Single substitutions in a nanobody against a DUF3006 domain-containing protein

The target is a DUF3006 domain-containing protein from Thermotogota.

Target sequence: MSDCEKLLEKIAERFGCKVWVCEKIGKRISHIPGLKAGEERFLPPMVGFEDEKYVVFVQADEMSDQLKDMCEKVIECVRSDRKDRTPPRKGDS

Starting nanobody (VHH), numbered sequentially along the chain: QLQLVETGGGLVKPGGSLRLSCVVSGFSVSDYYMAWVRQAPGKELEWVSTIDSDDGDTYYEDSVRGRFTISTDNAKNTLYLQMSSLKPEDTAVYYCARLLYDEDTKRDIATPWGQGTQVTVSS

The predicted pose of the binder on its target:
Amino acid sequence: MSDCEKLLEKIAERFGCKVWVCEKIGKRISHIPGLKAGEERFLPPMVGFEDEKYVVFVQADEMSDQLKDMCEKVIECVRSDRKDRTPPRKGDS
Amino acid sequence: QLQLVETGGGLVKPGGSLRLSCVVSGFSVSDYYMAWVRQAPGKELEWVSTIDSDDGDTYYEDSVRGRFTISTDNAKNTLYLQMSSLKPEDTAVYYCARLLYDEDTKRDIATPWGQGTQVTVSS
């Protein structure tokens, strides 16, 4: 289980919510496989945090500042994980 | 932080007109489909109109077609709904929302939403 998946599970458990991450492709979104946690709630999705490439959705009773902060950390995690697939170092040795 | 603020609601007589405004911060209206939805007392939310603010394509629910006009001012990051020939059945709280098309479910997700503005059409 990736660090980002573990973070999502912590969020779902701590806040009693469903949380998942989508990639933005123009005006469309697509769920990133494996990046979800928590049980379906019968609540409208809310944006926990988003940047130009990703959006974290949450189904929760309230959007606390703590939940928003953790959603931001999810985005940071996803961006870092995706950079690991790009050669990160040139001329390092 | 994403924020949508609707204004322009009020009390108007049948046949009258109103223009609703929705000021957006945290994202550009030109990057997304934007929509108006409404909720009449005791009823479910109803989609009213959608605009692709990048190219200006517009879409309307049948009961408002020809009476309502959706538009944007991209420089002010603002969405509008010009309502004319208002009827009592147009009475509702009107919300603006951003639409994201979810390719996995084949449905739009309306998020974020504004707080809404009340429109009342009554003699």
């Amino acid at each position: 289980m990736s660090d980002c998946e573990k973070l999502l599970e912590k969020i779902a458990e701590r806040f009693g919510c469903k949380v998942w991450v989508c990639e933005k492709i123009g005006k469309r979104i697509s769920h990133i496989p494996g990046l979800k946690a928590g049980e379906e709630r019968f609540l409208p999705p809310m944006v926990g945090f988003e940047d130009e490439k990703y959006v974290v959705f949450v189904q929760a009773d309230e959007m606390s500042d703590q939940l928003k902060d953790m959603c931001e950390k999810v985005i940071e995690c996803v961006r870092s994980d995706r950079k690991d697939r790009t050669p990160p170092r040139k001329g390092d040795s | 932080q994403l924020q949508l603020v609707e204004t322009g609601g009020g009390l108007v007589k049948p046949g009258g007109s109103l223009r609703l405004s929705c000021v957006v911060s945290g994202f550009s209206v030109s990057d997304y489909y934007m929509a108006w939805v409404r909720q009449a007392p005791g009823k479910e939310l109803e989609w009213v109109s959608t605009i692709d603010s990048d190219d200006g394509d517009t879409y309307y629910e049948d009961s408002v077609r020809g009476r309502f006009t959706i538009s944007t001012d991209n420089a002010k990051n603002t969405l509008y709904l010009q309502m004319s020939s208002l009827k009592p059945e147009d009475t509702a709280v009107y919300y603006c929302a951003r639409l994201l098309y979810d390719e996995d479910t084949k449905r739009d997700i309306a998020t974020p939403w504004g707080q809404g503005t009340q429109v009342t059409v009554s003699s």

All structures and effects on binding described here come from calculation, and none has been measured.

Round 1 tries A110P in the binder's CDR3, and the substitution is predicted to be neutral. Neither alanine nor proline keeps up a contact with the target from this position. Proline restricts the backbone, but the loop appears to accept that restriction without profiting from it. The starting sequence remains the best design so far.

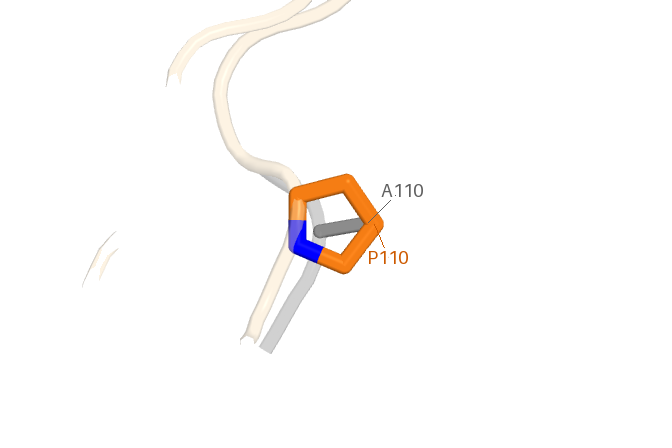
Close-up of A110P, with the old side chain in gray and the new one in orange; target residues, blue in these views, are too distant here to be drawn. In every panel, a dashed line is a polar contact in that particular model; only those that persist from model to model count as bonds in the text.

In round 2, L100P in CDR3 gives a large predicted loss. The binder's Leu100 rests against Ile29 on a target strand, whereas the proline variant cannot be placed reliably on the target. Proline may both reduce this hydrophobic contact and distort the backbone beside binder Tyr101, which forms a main-chain hydrogen bond with the same Ile29. Leucine stays.

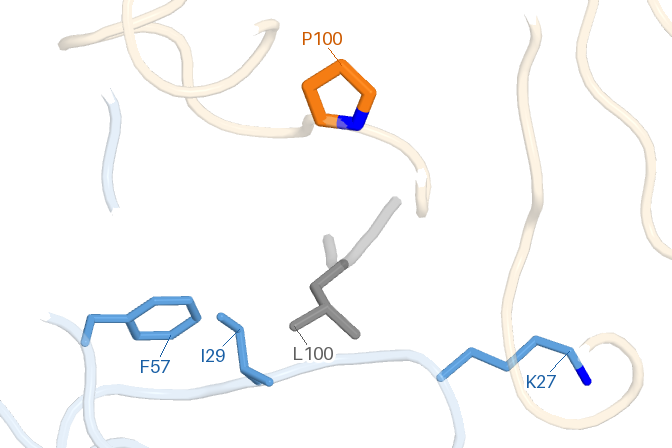
L100P laid onto the earlier design's pose, with target Lys27, Ile29 and Phe57.

R98H, the CDR3 substitution in round 3, is predicted to be strongly deleterious. Binder Arg98 makes a salt bridge with target Glu50, although it also lies near the like charge of target Lys24. With histidine, no dependable binding mode emerges. Histidine is shorter and mostly uncharged, so losing the salt bridge probably costs more than any relief from repulsion returns.

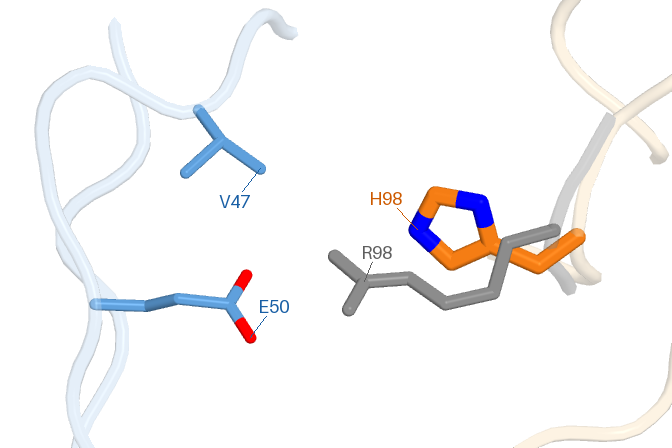
R98H superimposed on the earlier design's pose, beside target Val47 and Glu50.

Round 4 moves to CDR2 with T58K, which leaves predicted binding about the same. Neither threonine nor lysine engages the target steadily from here. A hydrogen bond appears elsewhere, between binder Ser53 and target Lys27, but it brings no evident advantage, and the substitution is not carried forward.

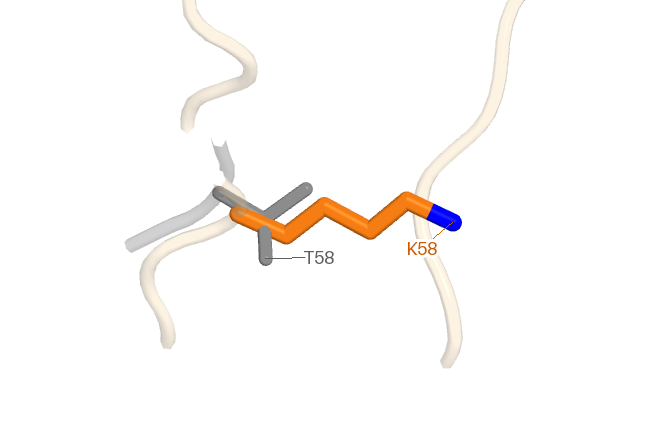
Close-up of T58K, with no target residue near enough to be drawn.

Round 5 tests E103D in CDR3, and the predicted effect is neutral. Binder Glu103 lies against target Arg28, forms a salt bridge with it and shares a backbone hydrogen bond with target Ile29. Aspartate preserves all of these. The shorter acid still reaches the arginine, and a bond between main chains need not depend on side-chain length. Glu103 is retained.

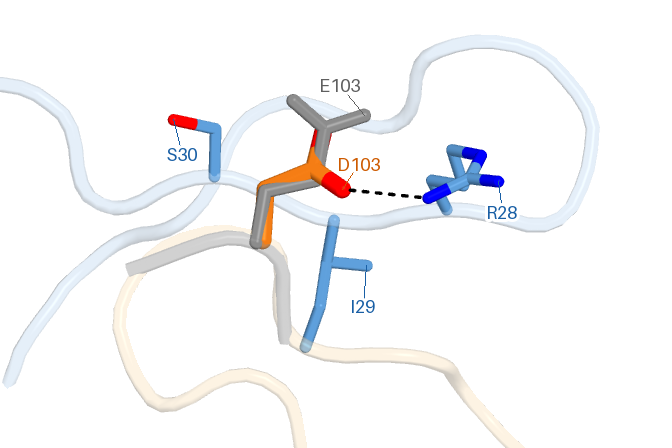
E103D with target Arg28, Ile29 and Ser30.

L100R follows in round 6 and brings a large predicted loss. Where binder Leu100 contacts target Ile29, the arginine variant has no well-defined position on the target. A long, charged side chain is probably a poor partner for this nonpolar surface, where it would have to give up favorable contact with water.

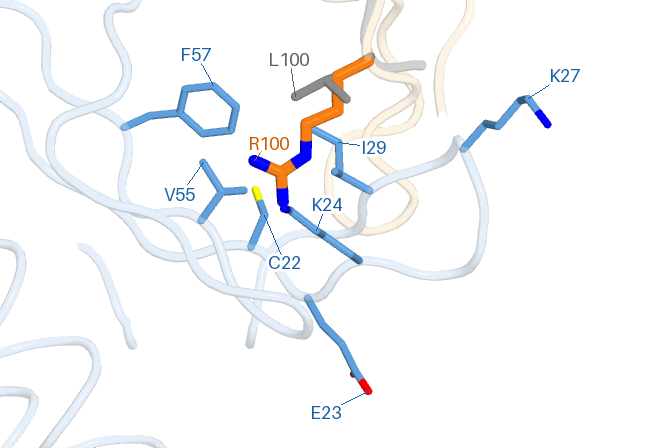
L100R laid onto the earlier design's pose, among target Cys22, Glu23, Lys24, Lys27, Ile29, Val55 and Phe57.

In round 7, I109Y in CDR3 makes no appreciable difference to predicted binding. Binder Ile109 sits against target Phe57, and tyrosine keeps that contact while extending to target Pro45. Elsewhere, target Lys27 picks up a backbone hydrogen bond from binder Ser30 and a contact with binder Asp54. There seems to be room for an aromatic ring, but the added contacts yield no net benefit, so Ile109 stays.

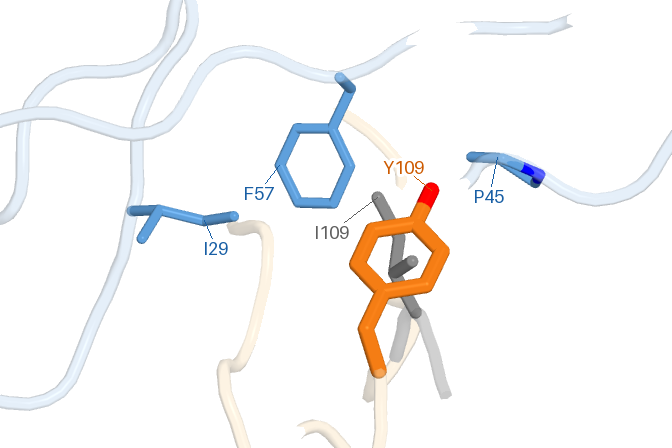
I109Y with target Ile29, Pro45 and Phe57.

Round 8 tries I109R at the same position, which is predicted to be strongly deleterious. The modelled complex becomes too uncertain to say what replaces the contact between binder Ile109 and target Phe57. Since isoleucine and tyrosine fare alike, the likely problem is the charge that arginine brings to a hydrophobic patch, more than its size.

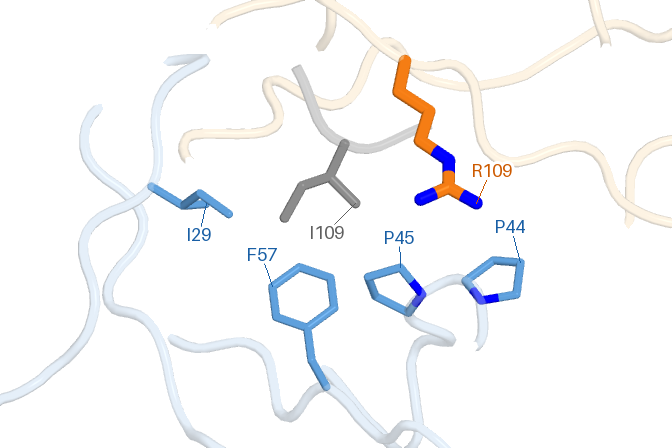
I109R overlaid on the earlier design's pose, with target Ile29, Pro44, Pro45 and Phe57.

With T111W in round 9, the prediction is a large loss. Binder Thr111, near the end of CDR3, nestles against target Val47 and Phe57, and the tryptophan variant finds no convincing placement. Those hydrophobic neighbors might seem to invite a larger side chain, but an indole ring may be too bulky to fit without disturbing the loop.

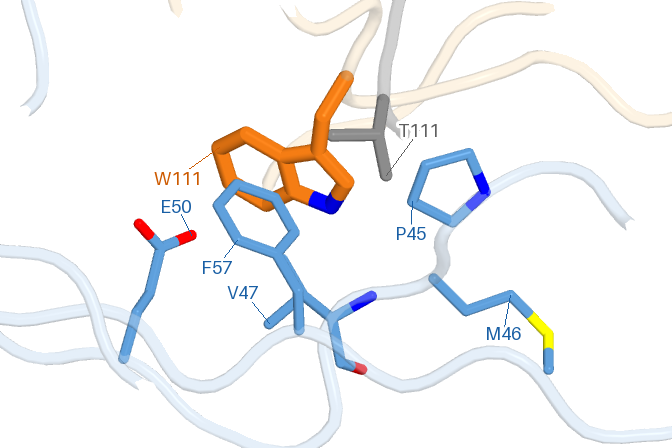
T111W with target Pro45, Met46, Val47, Glu50 and Phe57.

Round 10 makes D31E in CDR1 and is predicted to be neutral. Both acids only graze target Lys27, so the extra methylene changes little locally. The contact between binder Ile109 and target Phe57 drops out of this model without an evident penalty. The starting sequence is still the best design so far.

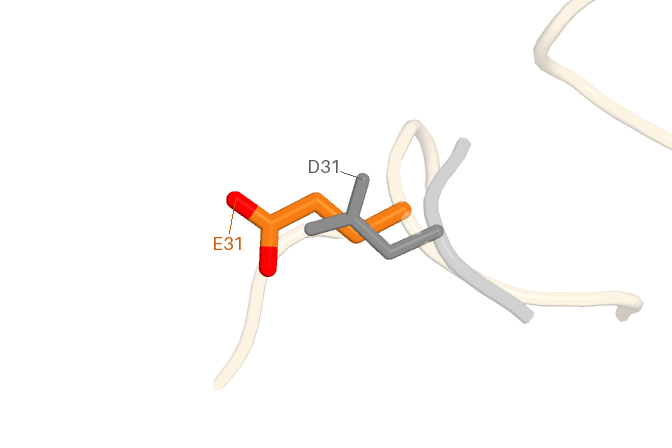
Close-up of D31E, where no target residue lies close enough to be shown.

In round 11, L100F gives a predicted gain. Leucine touches only target Ile29, while phenylalanine reaches target Lys24 and Phe57 as well. Elsewhere, binder Ser30 gains a backbone hydrogen bond to target Lys27, and Leu2 in the binder's framework loses its contact with target Glu50. The broad ring probably covers the hydrophobic face of the strands more fully, without the charge of arginine or the backbone constraint of proline. The L100F variant becomes the best design so far.

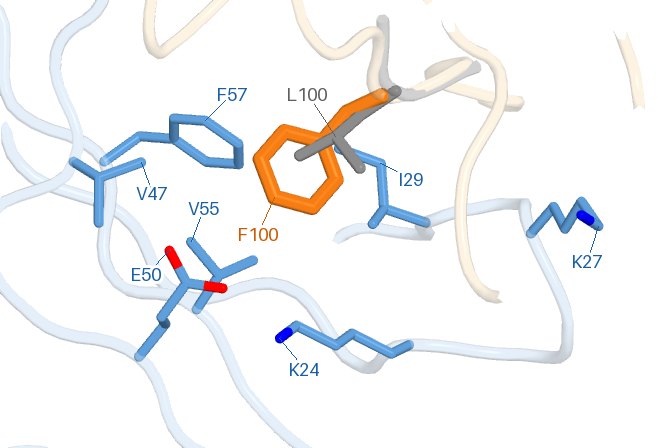
L100F among target Lys24, Lys27, Ile29, Val47, Glu50, Val55 and Phe57.

Round 12 adds T111D to that design, and the substitution is predicted to be beneficial. In this background binder Thr111 contacts target Val47. Aspartate keeps that contact, touches target Met46 and forms a hydrogen bond to the Val47 backbone. Binder Phe100 meanwhile exchanges its contact with target Lys24 for one with Val47. A short carboxylate is a good acceptor for a backbone amide, which may explain why a polar group suits a site beside hydrophobic side chains. T111D is carried forward with L100F.

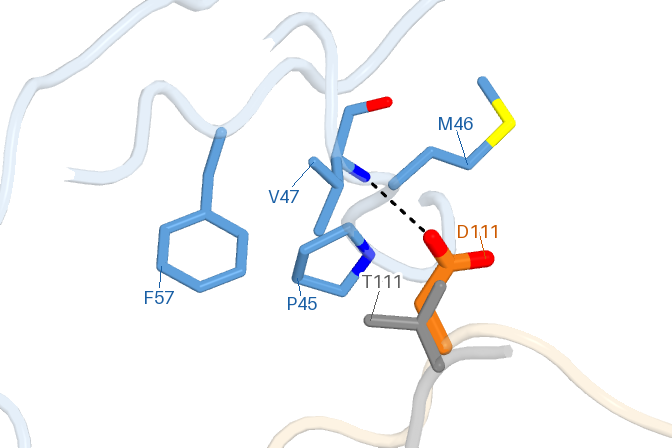
T111D with target Pro45, Met46, Val47 and Phe57.

R98K in round 13 produces a large predicted loss against this doubly substituted design. Binder Arg98 still pairs with target Glu50, and the lysine variant does not settle into a trustworthy arrangement despite keeping the positive charge. Together with the histidine result, this suggests that the site depends on arginine's reach or on the hydrogen-bonding geometry of its flat guanidinium group.

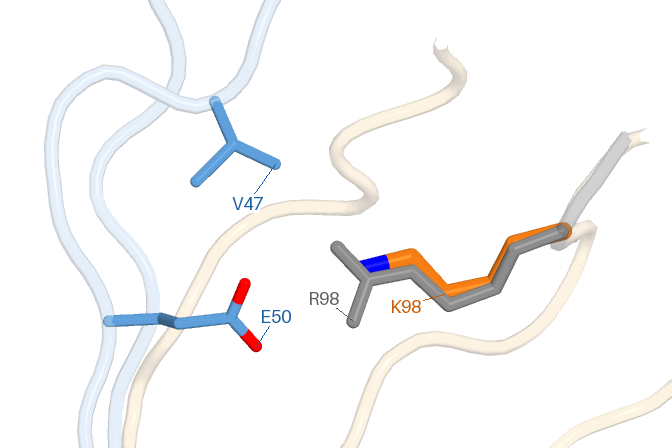
R98K laid onto the earlier design's pose, with target Val47 and Glu50.

Round 14 introduces D102V in CDR3, for a predicted gain. Binder Asp102 lies against target Ile29, and valine spans both Ile29 and target His31. Nearby, binder Asp104 gains a hydrogen bond and close contact with His31 while giving up its packing against target Ser30. A compact nonpolar side chain is plausibly a better neighbor for Ile29 than a carboxylate, and valine's preference for extended backbone may help this stretch pair with the target strand. D102V joins L100F and T111D in the best design so far.

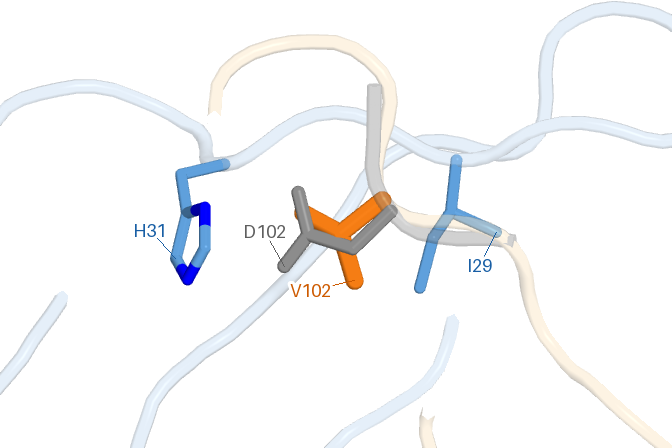
D102V with target Ile29 and His31.

In round 15, D111W is predicted to be strongly deleterious. Binder Asp111 touches target Val47 and hydrogen-bonds to its backbone. Tryptophan loses that bond, spreads across target Ile29, Val47, Glu50, Val55 and Phe57, and forms a hydrogen bond with Glu50. The wider set of contacts does not by itself explain the loss. One possibility, consistent with round 9, is that the ring intrudes on surface used by binder residues 98 and 100. Asp111 stays.

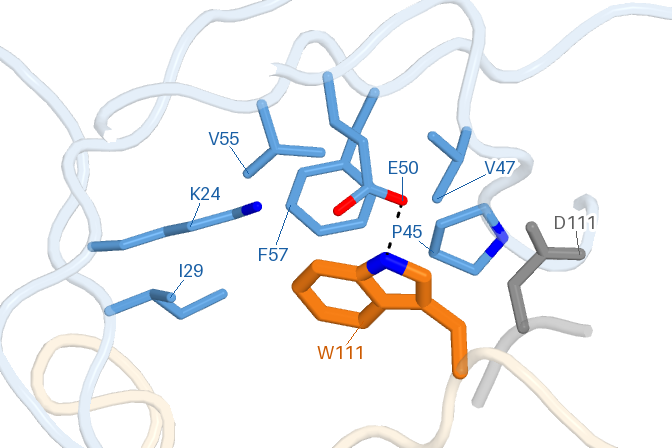
D111W among target Lys24, Ile29, Pro45, Val47, Glu50, Val55 and Phe57.

Round 16 tests R98D, and a large predicted loss results. The salt bridge from binder Arg98 to target Glu50 can no longer form, and the variant's position on the target is unresolved. Aspartate is much shorter than arginine and would present a negative charge toward the glutamate. As with histidine and lysine, the absence of the guanidinium group is the likely common cause.

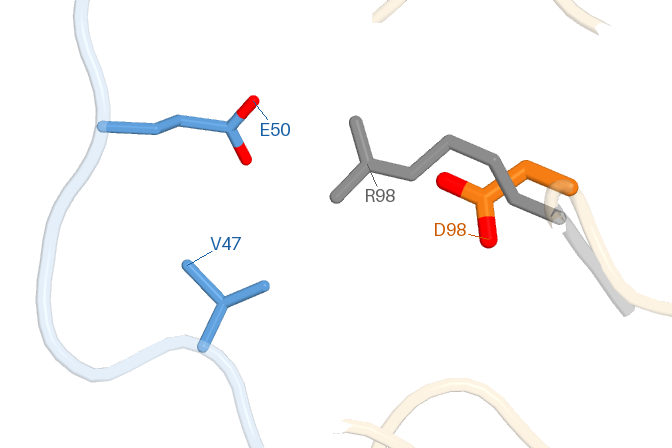
R98D superimposed on the earlier design's pose, near target Val47 and Glu50.

V102I, in round 17, is predicted to be deleterious. Isoleucine meets the same target residues as binder Val102, namely Ile29 and His31, so the contacts offer no clear reason for the difference. Both side chains are nonpolar and beta-branched, and the extra carbon may simply fit less comfortably. Valine is kept.

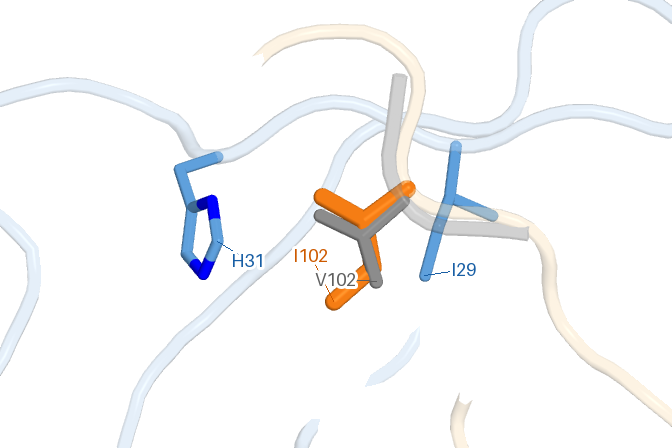
V102I beside target Ile29 and His31.

Round 18 makes F100T, with a large predicted loss. Binder Phe100 lies across target Ile29, Val47 and Phe57, whereas the threonine variant yields no reliable model of the complex. A small, polar side chain probably leaves this hydrophobic patch uncovered. That reading fits the other variants here, with phenylalanine ahead of leucine, and proline and arginine far behind it.

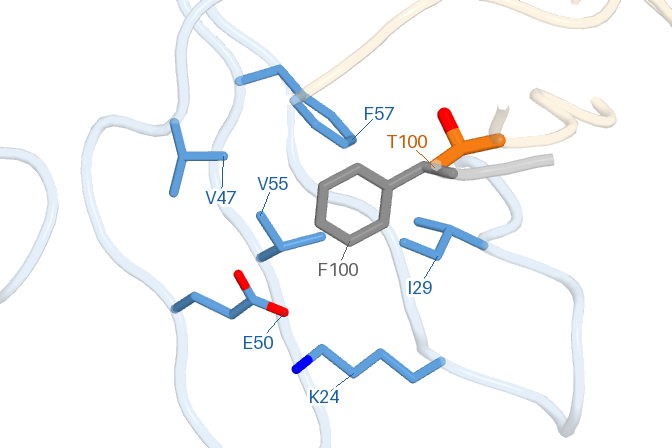
F100T with target Lys24, Ile29, Val47, Glu50, Val55 and Phe57.

The best design overall is the one from round 14, which carries L100F, D102V and T111D. It shows a large predicted gain over the starting nanobody, and its interface is modelled with confidence.

Final sequence: QLQLVETGGGLVKPGGSLRLSCVVSGFSVSDYYMAWVRQAPGKELEWVSTIDSDDGDTYYEDSVRGRFTISTDNAKNTLYLQMSSLKPEDTAVYYCARLFYVEDTKRDIADPWGQGTQVTVSS

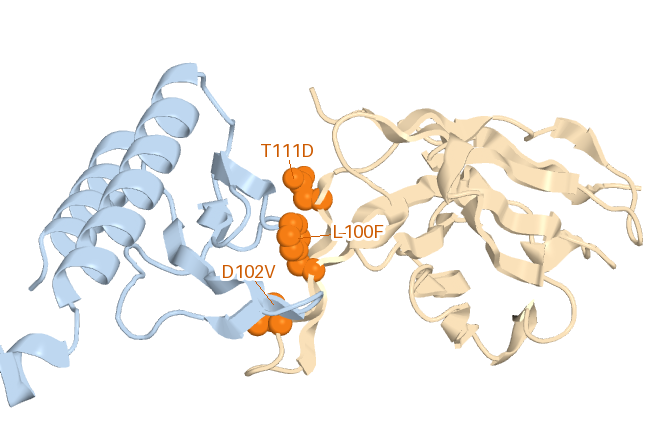
The whole final complex, with the target in pale blue, the binder in pale orange and the side chains from L100F, D102V and T111D as orange spheres.

Against this target, the predictions favor a binder whose CDR3 pairs with one strand and covers the hydrophobic surface beside it. Binder Tyr101 and Glu103 make backbone hydrogen bonds with target Ile29 and lie against target Arg28, while binder Asp104 hydrogen-bonds to target Ser30 and His31. The other loops add support: binder Ser30, Tyr33, Asp52 and Asp54 gather around target Lys27, and binder Tyr32 hydrogen-bonds to target Lys24 and Glu50. Of these binder positions only 103 is varied, and either acid serves there.

The clearest predicted preferences on the binder are arginine at 98, for the salt bridge with target Glu50, and a large nonpolar side chain at 100, where phenylalanine covers target Ile29, Val47 and Phe57. Position 102 does best with the compact, hydrophobic valine against target Ile29 and His31. Position 111 favors aspartate, a short acceptor for the backbone of target Val47, and position 109 accepts isoleucine or tyrosine near target Pro45 and Phe57.

The predictions argue against replacing binder Arg98, even with lysine. They also disfavor proline, arginine or threonine at 100, arginine at 109, tryptophan at 111 and, less severely, isoleucine in place of valine at 102. The substitutions tried at 31, 58 and 110, which have little or no contact with the target, leave predicted binding about the same. Touching more of the target is not enough in these models, which appear to favor side chains that match the size and polarity of their particular site.